# Changing a nanobody against a Dabb family protein

The target is a Dabb family protein from Amedibacillus dolichus, possibly one domain of it. The site comprises two helical stretches and a loop leading into the first.

Target sequence: MVKHVLFVKLKDNSPASCEAVKELFLSMKEHIDFIRELQVGIDYLHSERSYDVVLELVVDSPEDLERYQSNDYHVHKVKSYIHKVRSASATVDYIY

Starting binder, a 116-residue nanobody: EVQLVESGGGQVETGGSLRLSCQASGSISDYDILAWFRQRPGKEREFVATIIVLVDFLTYGSSVKGRFTISRDNAKSTVYLQMNSLKPEDTAVYYCYANRDARESWGQGTQVTVSS

Computed backbone of the complex, before any changes:
């Protein structure tokens, strides 16, 4: 199994903007059938080290992670918006 | 910041329908987010429906999914909320929301009252 973890800081981290990003991320579960698990959280603490939204995604293999990275829905719907609205991101990908 | 003016609120019986309109100053095709929020009596303001403009992504709060439809008319700079199968629990002040370049704008709100 592979877990992909993405932290995003938004240029605008208002509750409405964070919720829009969360719902857009969650929509991937309906459009990308090899995603095994998908969780999205909005940060509540707002510390100096905090990001604003976290995505946790599980796929079967590193090959499936590559399929996700190049997936049409992910690239053209999700990634295109995230790149416009993010100020920073960080990711960890690990096998377990 | 843009000006947002809601209309179409009012009183309706359970099971009825209403259509809310929100007129925006300037073009709505340039916005990041267009949305409707509501505040029910004694509750926090909550998400109802959203358009992410760039990718034309529509989403709905779980309590209204299947009953409410958000839409827009770019030529009229107007956002709509079609509310069907209304329930007393939908009684709230409904707010139009827009976000452009990290600048939020809220309408003054319109009252929707659903009677038994």
């Amino acid at each position: 199994m592979v877990k992909h973890v993405l932290f995003v800081k938004l240029k605008d981290n208002s509750p409405a903007s964070c919720e829009a990003v969360k719902e857009l991320f969650l929509s991937m579960k309906e459009h990308i059938d090899f995603i095994r698990e998908l969780q999205v959280g909005i940060d509540y603490l707002h510390s100096e080290r905090s990001y604003d939204v976290v995505l946790e995604l599980v796929v079967d293999s590193p090959e499936d992670l590559e399929r996700y990275q190049s997936n049409d829905y992910h690239v053209h719907k999700v990634k295109s918006y995230i790149h416009k609205v993010r100020s920073a991101s960080a990711t960890v990908d690990y096998i377990y | 910041e843009v000006q947002l003016v809601e209309s179409g609120g009012g009183q309706v019986e359970t099971g009825g329908s209403l259509r809310l309109s929100c007129q925006a100053s300037g073009s709505i095709s340039d916005y990041d987010i267009l949305a409707w929020f509501r505040q029910r009596p004694g509750k926090e303001r909550e998400f109802v429906a959203t358009i992410i403009v760039l990718v034309d992504f529509l989403t709905y709060g779980s309590s209204v999914k299947g009953r409410f439809t958000i839409s827009r008319d770019n030529a009229k700079s107007t956002v709509y909320l079609q509310m069907n199968s209304l329930k007393p629990e939908d009684t709230a002040v409904y707010y139009c929301y827009a976000n452009r370049d990290a600048r939020e704008s809220w309408g003054q709100g319109t009252q929707v009252t659903v009677s038994s």

All structures and binding changes here are computed predictions, not laboratory observations. Numbering is sequential along each chain, not by an antibody scheme. Each variant is built on and compared with the reference, the best design so far, and only improvements carry forward.

## 1. A102G

Binder Ala102, in CDR3, rests against target Asp12. The predicted verdict on A102G is a roughly equivalent binder. Glycine only grazes Asp12, so the methyl group probably contributes little here.

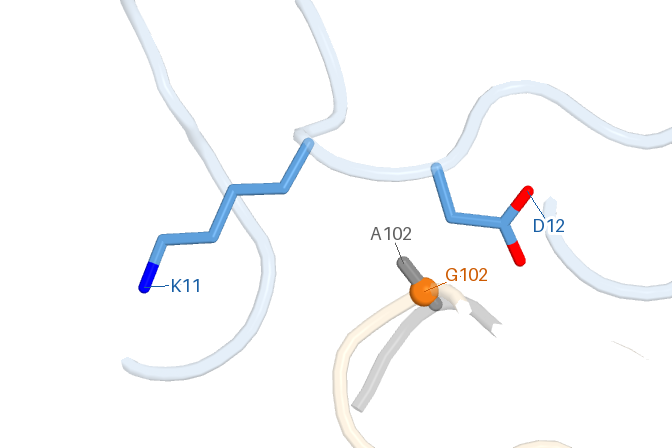
A102G, with the old side chain in gray, the new in orange, and target Lys11 and Asp12 in blue. These views use one predicted model apiece and draw its polar contacts as dashes; the text follows the consensus of the predictions, so the two can differ.

## 2. I33L and N99S

Binder Ile33 (CDR1) touches target Ser17 and Ala20, while binder Asn99 (CDR3) hydrogen-bonds to target Asp12. Predicted affinity shows no real departure from the reference. Leucine keeps both contacts, but serine finds no steady partner, and some packing on target Asp12 and Tyr81 is lost elsewhere. These losses may be minor or offset by leucine.

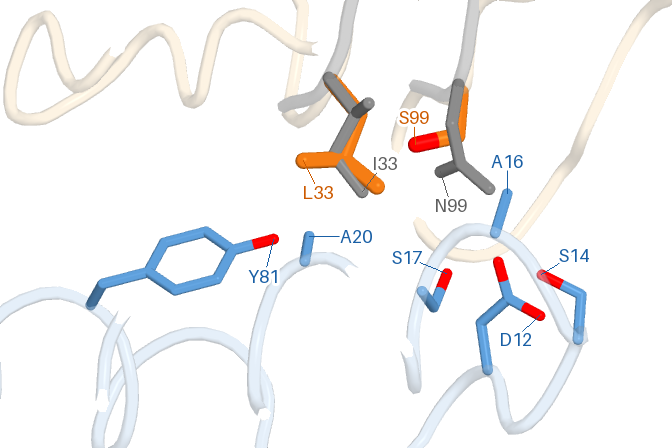
I33L and N99S with target residues including Asp12, Ser17 and Ala20.

## 3. D30E

Binder Asp30, in CDR1, has no lasting target contact. If we introduce D30E, we expect steady binding. Glutamate makes no lasting contact either and keeps the charge, which likely explains the tolerance.

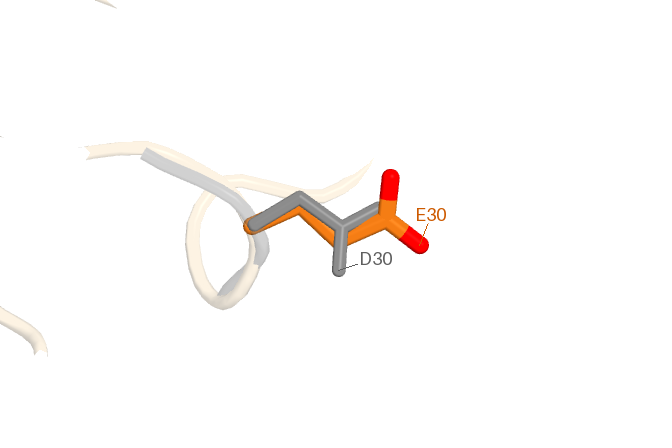
D30E, with no target residue near enough to draw.

## 4. F57Y

Binder Phe57, in CDR2, lies against target Glu23, Leu24 and Ser27. F57Y greatly weakens predicted affinity. No reliable bound structure emerges, but the added hydroxyl may crowd the helix or be buried without a partner.

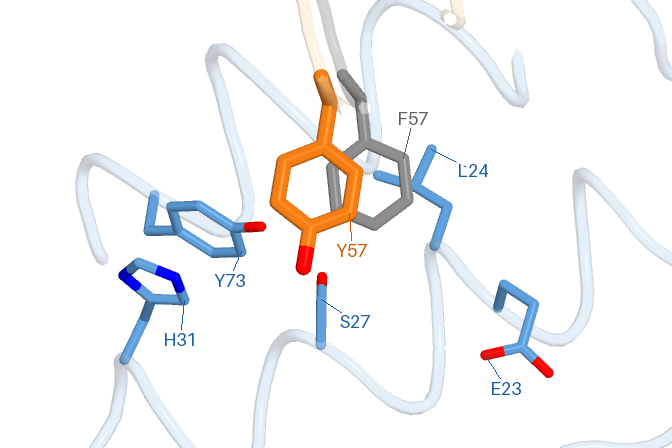
F57Y with target residues including Glu23, Leu24 and Ser27.

## 5. V55R

Binder Val55, in CDR2, touches target Lys77 and Tyr81 and makes a backbone hydrogen bond to that lysine. The predicted outcome of V55R is a large loss of affinity. The binder cannot be placed with confidence, possibly because a positive charge sits poorly beside the lysine.

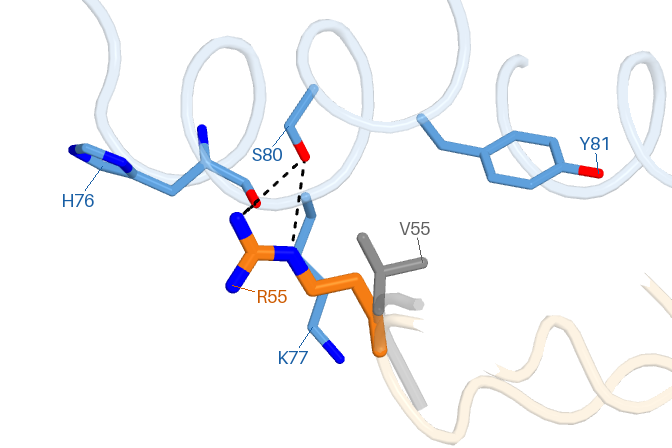
V55R with target His76, Lys77, Ser80 and Tyr81.

## 6. V55Y and E104R

Binder Val55 sits on target Lys77 and Tyr81. Binder Glu104 (CDR3) hydrogen-bonds to target Ser14 and lies near the like charge of target Asp12. Where V55Y and E104R are made, computed affinity climbs sharply, and this variant becomes the reference.

The new Tyr55 lies along target Lys77 and hydrogen-bonds to the backbone of target His76 and Lys77. The new Arg104 forms a salt bridge with target Asp12 and a hydrogen bond with target Asn13, plausibly turning repulsion into attraction. Packing shifts too: framework Phe37 and Phe47 gain target Pro15 and Ala16, respectively, while a few CDR contacts lapse. This variant alone cannot divide the credit.

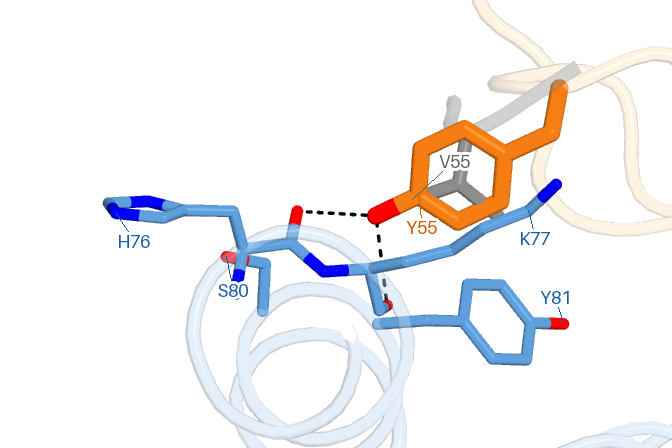
V55Y with target His76, Lys77, Ser80 and Tyr81.

## 7. Y55V

Binder Tyr55, bonded to the target backbone at His76 and Lys77, returns to valine. The predicted verdict is an impaired binder. Valine touches target Lys77 and Tyr81 but lacks the His76 bond, which may be tyrosine's advantage. The drop is smaller than the preceding gain, suggesting that binder Arg104 also helps.

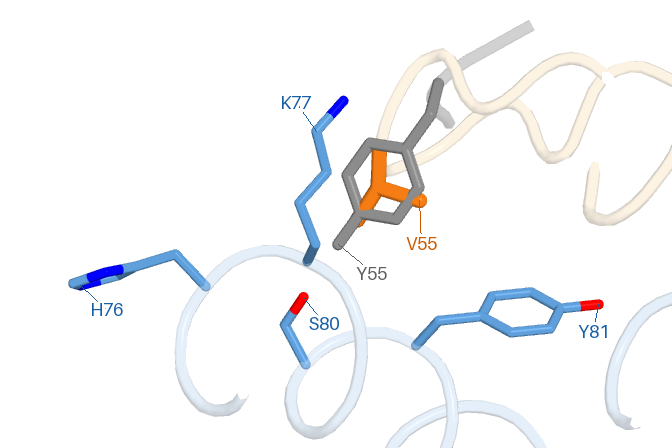
Y55V with target His76, Lys77, Ser80 and Tyr81.

## 8. Y97S

In the reference, binder Tyr97 (CDR3) hydrogen-bonds to target Asp12 and Ser14. Modelled affinity for Y97S shows a steep decline. No dependable pose results; serine retains a hydroxyl but is probably too short to reach these partners.

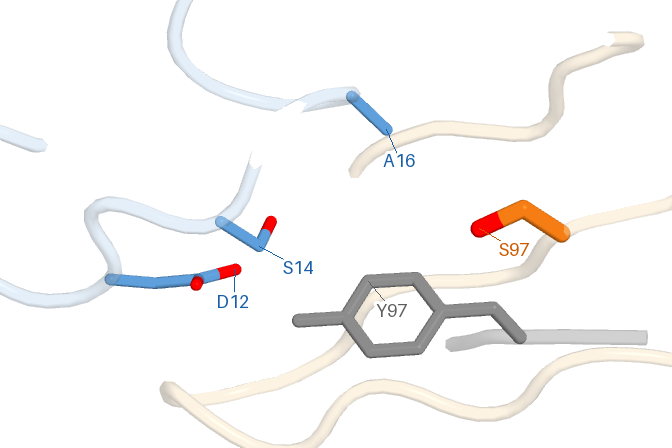
Y97S with target Asp12, Ser14 and Ala16.

## 9. Y97S and A102E

Binder Tyr97, the partner of target Asp12 and Ser14, changes alongside binder Ala102, which now touches target Lys11. With both changes, we expect much looser binding. The bound geometry is uncertain. Glutamate could in principle pair with the lysine, but it does not rescue Y97S, and its own effect is unknown.

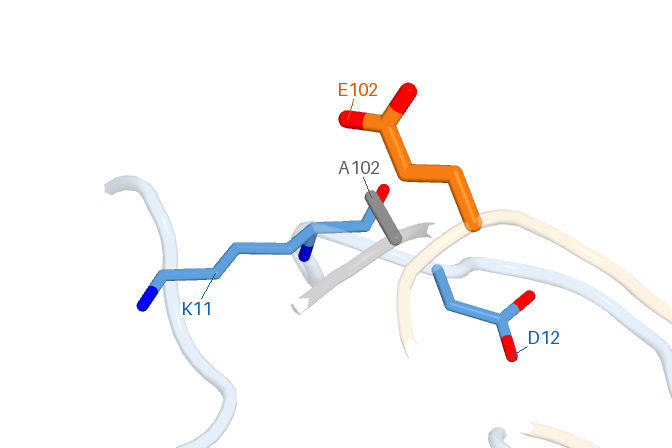
A102E with target Lys11 and Asp12.

## 10. Y55R

Arginine replaces binder Tyr55, which engages target His76 and Lys77. The change severely weakens predicted affinity. As in variant 5, no trustworthy complex appears, again consistent with repulsion from the lysine.

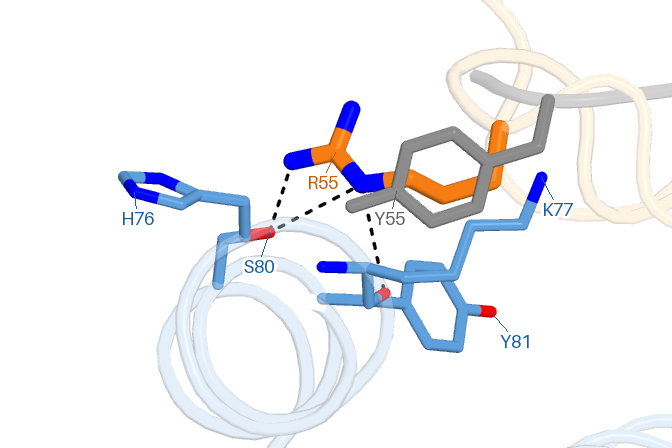
Y55R with target His76, Lys77, Ser80 and Tyr81.

## 11. I33K and N99K

Binder Ile33 touches target Ser17, and binder Asn99 rests on target Asp12. The predicted outcome of placing lysine at both is a major loss of affinity. New contacts cannot be read reliably. Long, charged side chains may be hard to bury here, though either change could be responsible.

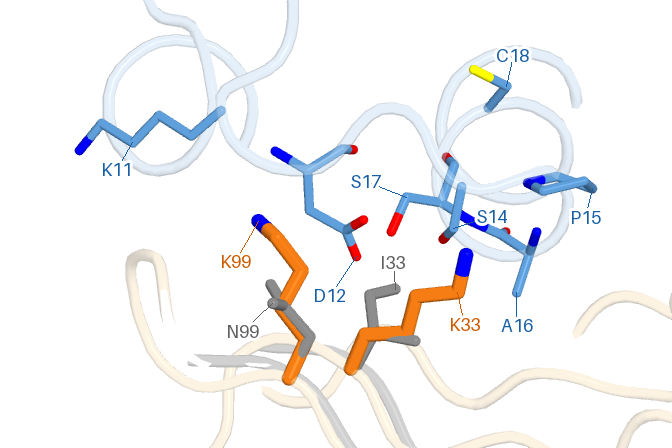
I33K and N99K laid onto the earlier design's pose, with target residues including Lys11, Asp12 and Ser17.

## 12. D30P and I52L

Binder Asp30 has no steady partner, whereas binder Ile52 (CDR2) nestles among target Ala20, Leu24 and Tyr81. With both changed, computed affinity falls sharply.

Leucine loses target Leu24. Although CDR1 gains some packing, binder Asp32 loses its salt bridge to target Lys84, and binder Tyr55 its bond to target His76. Proline may reshape CDR1, leucine's branching may fit poorly, or both.

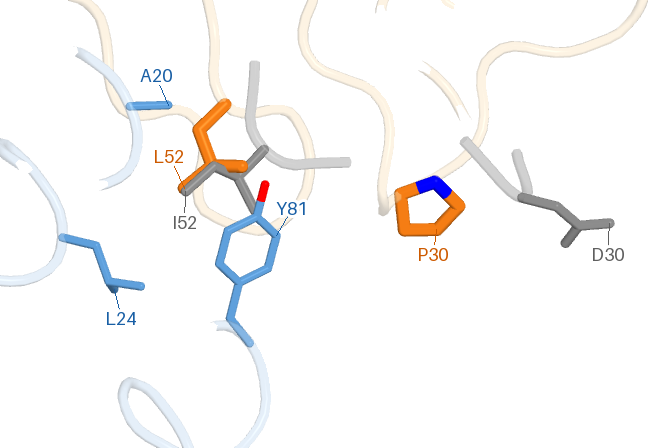
I52L and D30P with target Ala20, Leu24 and Tyr81.

## 13. D32G and Y97F

Binder Asp32 (CDR1) pairs with target Lys84 and touches target Val85; binder Tyr97 bonds to target Asp12 and Ser14. The predicted verdict is a badly impaired binder. Its placement is unresolved. Each change removes a polar group that held the target, so either could account for the loss.

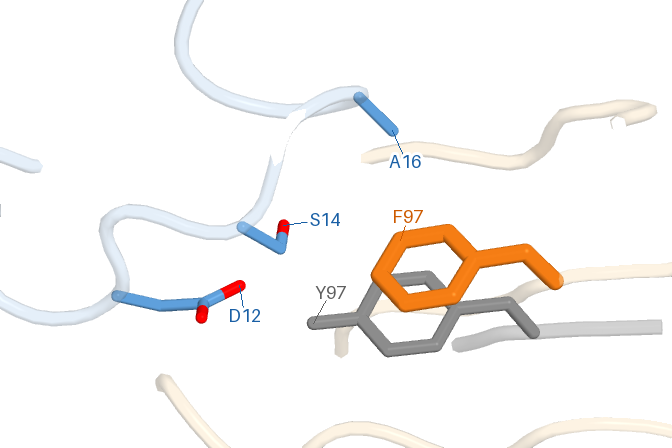
Y97F with target Asp12, Ser14 and Ala16.

## 14. Y55T

Threonine replaces binder Tyr55 beside target His76 and Lys77. Predicted affinity declines far below the reference. No convincing pose is found. Shortening alone seems insufficient as a reason, since similarly sized valine costs less; threonine may also offer too little nonpolar surface.

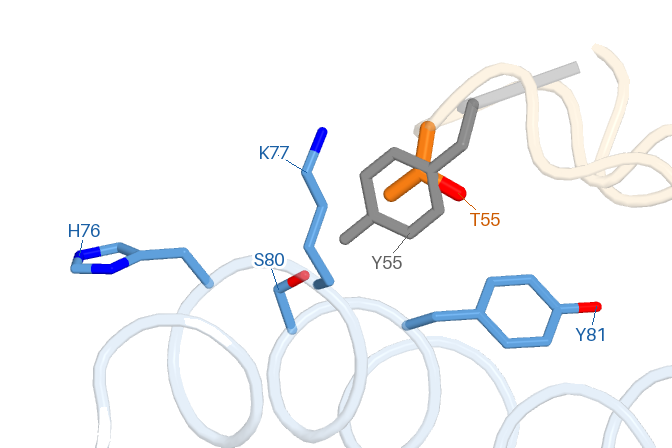
Y55T with target His76, Lys77, Ser80 and Tyr81.

## 15. F57Y

Binder Phe57 still covers target Glu23, Leu24 and Ser27. If we introduce F57Y into the current reference, we expect far looser binding. The pose is again uncertain, but the same result in two backgrounds suggests that this patch does not accommodate the hydroxyl.

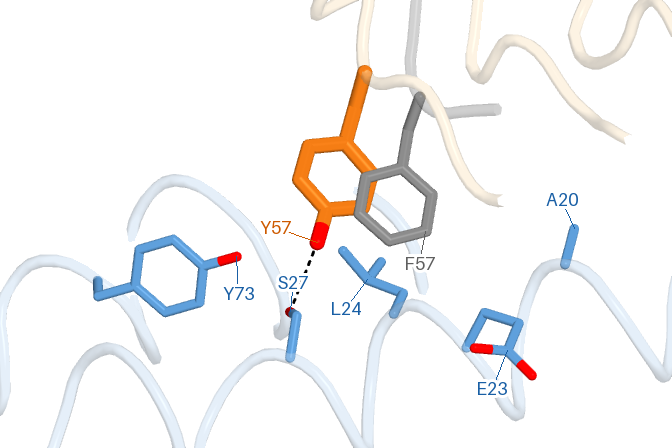
F57Y with target Ala20, Glu23, Leu24, Ser27 and Tyr73.

## 16. N99S

Binder Asn99 leans on target Asp12 without a hydrogen bond in this reference. N99S improves predicted affinity, and the variant becomes the reference.

Serine keeps the contact and adds a hydrogen bond to that aspartate, probably because its short side chain places a donor well. Variant 2 showed no such bond or gain, but it included I33L and lacked V55Y and E104R, so the benefit appears to depend on context.

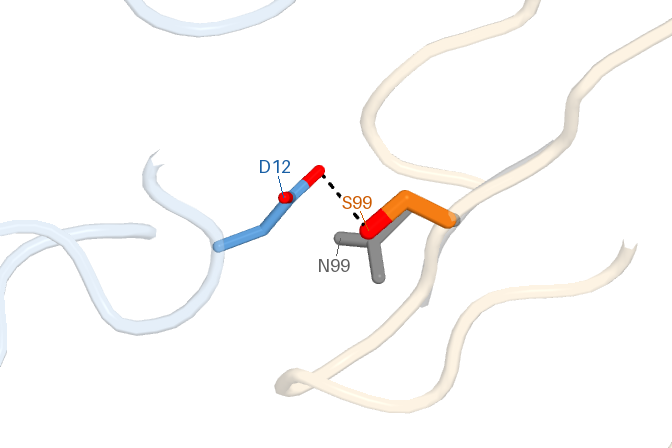
N99S with target Asp12.

## 17. Y97F and D101G

Binder Tyr97 hydrogen-bonds to target Asp12 and Ser14, and binder Asp101 (CDR3) forms a salt bridge with target Lys11. The predicted outcome of changing both is a large loss of affinity.

Phenylalanine touches target Ser14 and Ala16 without hydrogen bonding, and glycine only brushes target Lys11 and Asp12. Extra packing by binder Arg104 apparently cannot replace the polar links, though neither change is isolated.

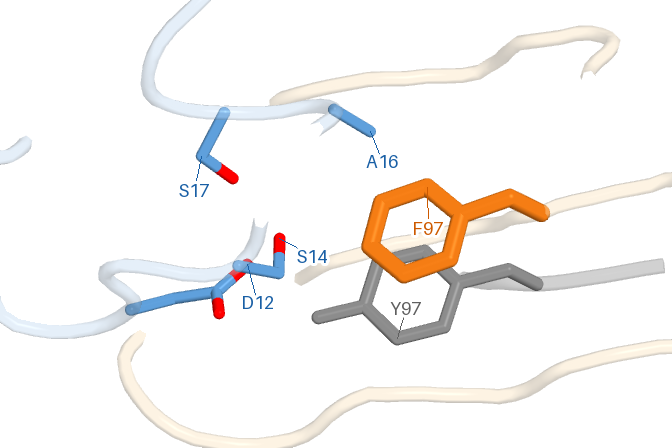
Y97F with target Asp12, Ser14, Ala16 and Ser17.

## What this target wants

The best design is variant 16, carrying V55Y, N99S and E104R. It is predicted to bind far better than the start, with a confidently modelled interface.

Final sequence: EVQLVESGGGQVETGGSLRLSCQASGSISDYDILAWFRQRPGKEREFVATIIVLYDFLTYGSSVKGRFTISRDNAKSTVYLQMNSLKPEDTAVYYCYASRDARRSWGQGTQVTVSS

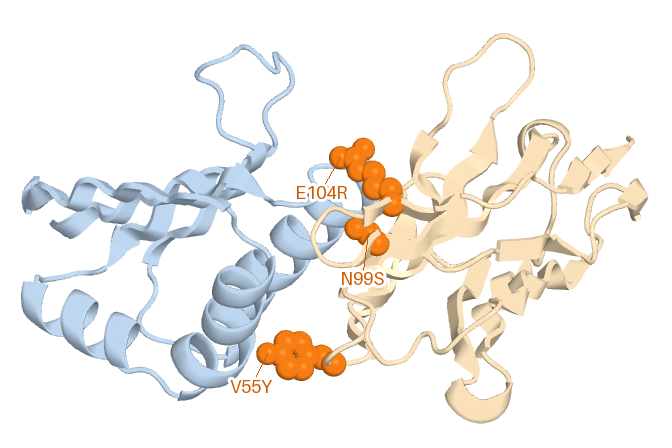
The final complex, with the target pale blue, the binder pale orange and side chains that differ from the start as orange spheres.

At the target's loop, the predictions favor complementary charge and hydrogen-bond donors. Binder Tyr97, Ser99 and Arg104 converge on target Asp12, while binder Asp101 pairs with target Lys11.

Along the helices, they favor nonpolar packing from binder Ile52 and Phe57 around target Leu24, supported by framework Phe37 and Phe47 near target Ala16. Tyrosine is the best residue tried at binder position 55, combining packing with a bond to the backbone of target Lys77. Binder Asp32 supplies an acidic partner for target Lys84.

In the binder, the predictions disfavor arginine or threonine at 55, tyrosine at 57 and serine at 97. On the evidence of paired changes only, they also disfavor lysines at 33 and 99, D30P with I52L, and removing the Tyr97 hydroxyl along with either Asp32 or Asp101.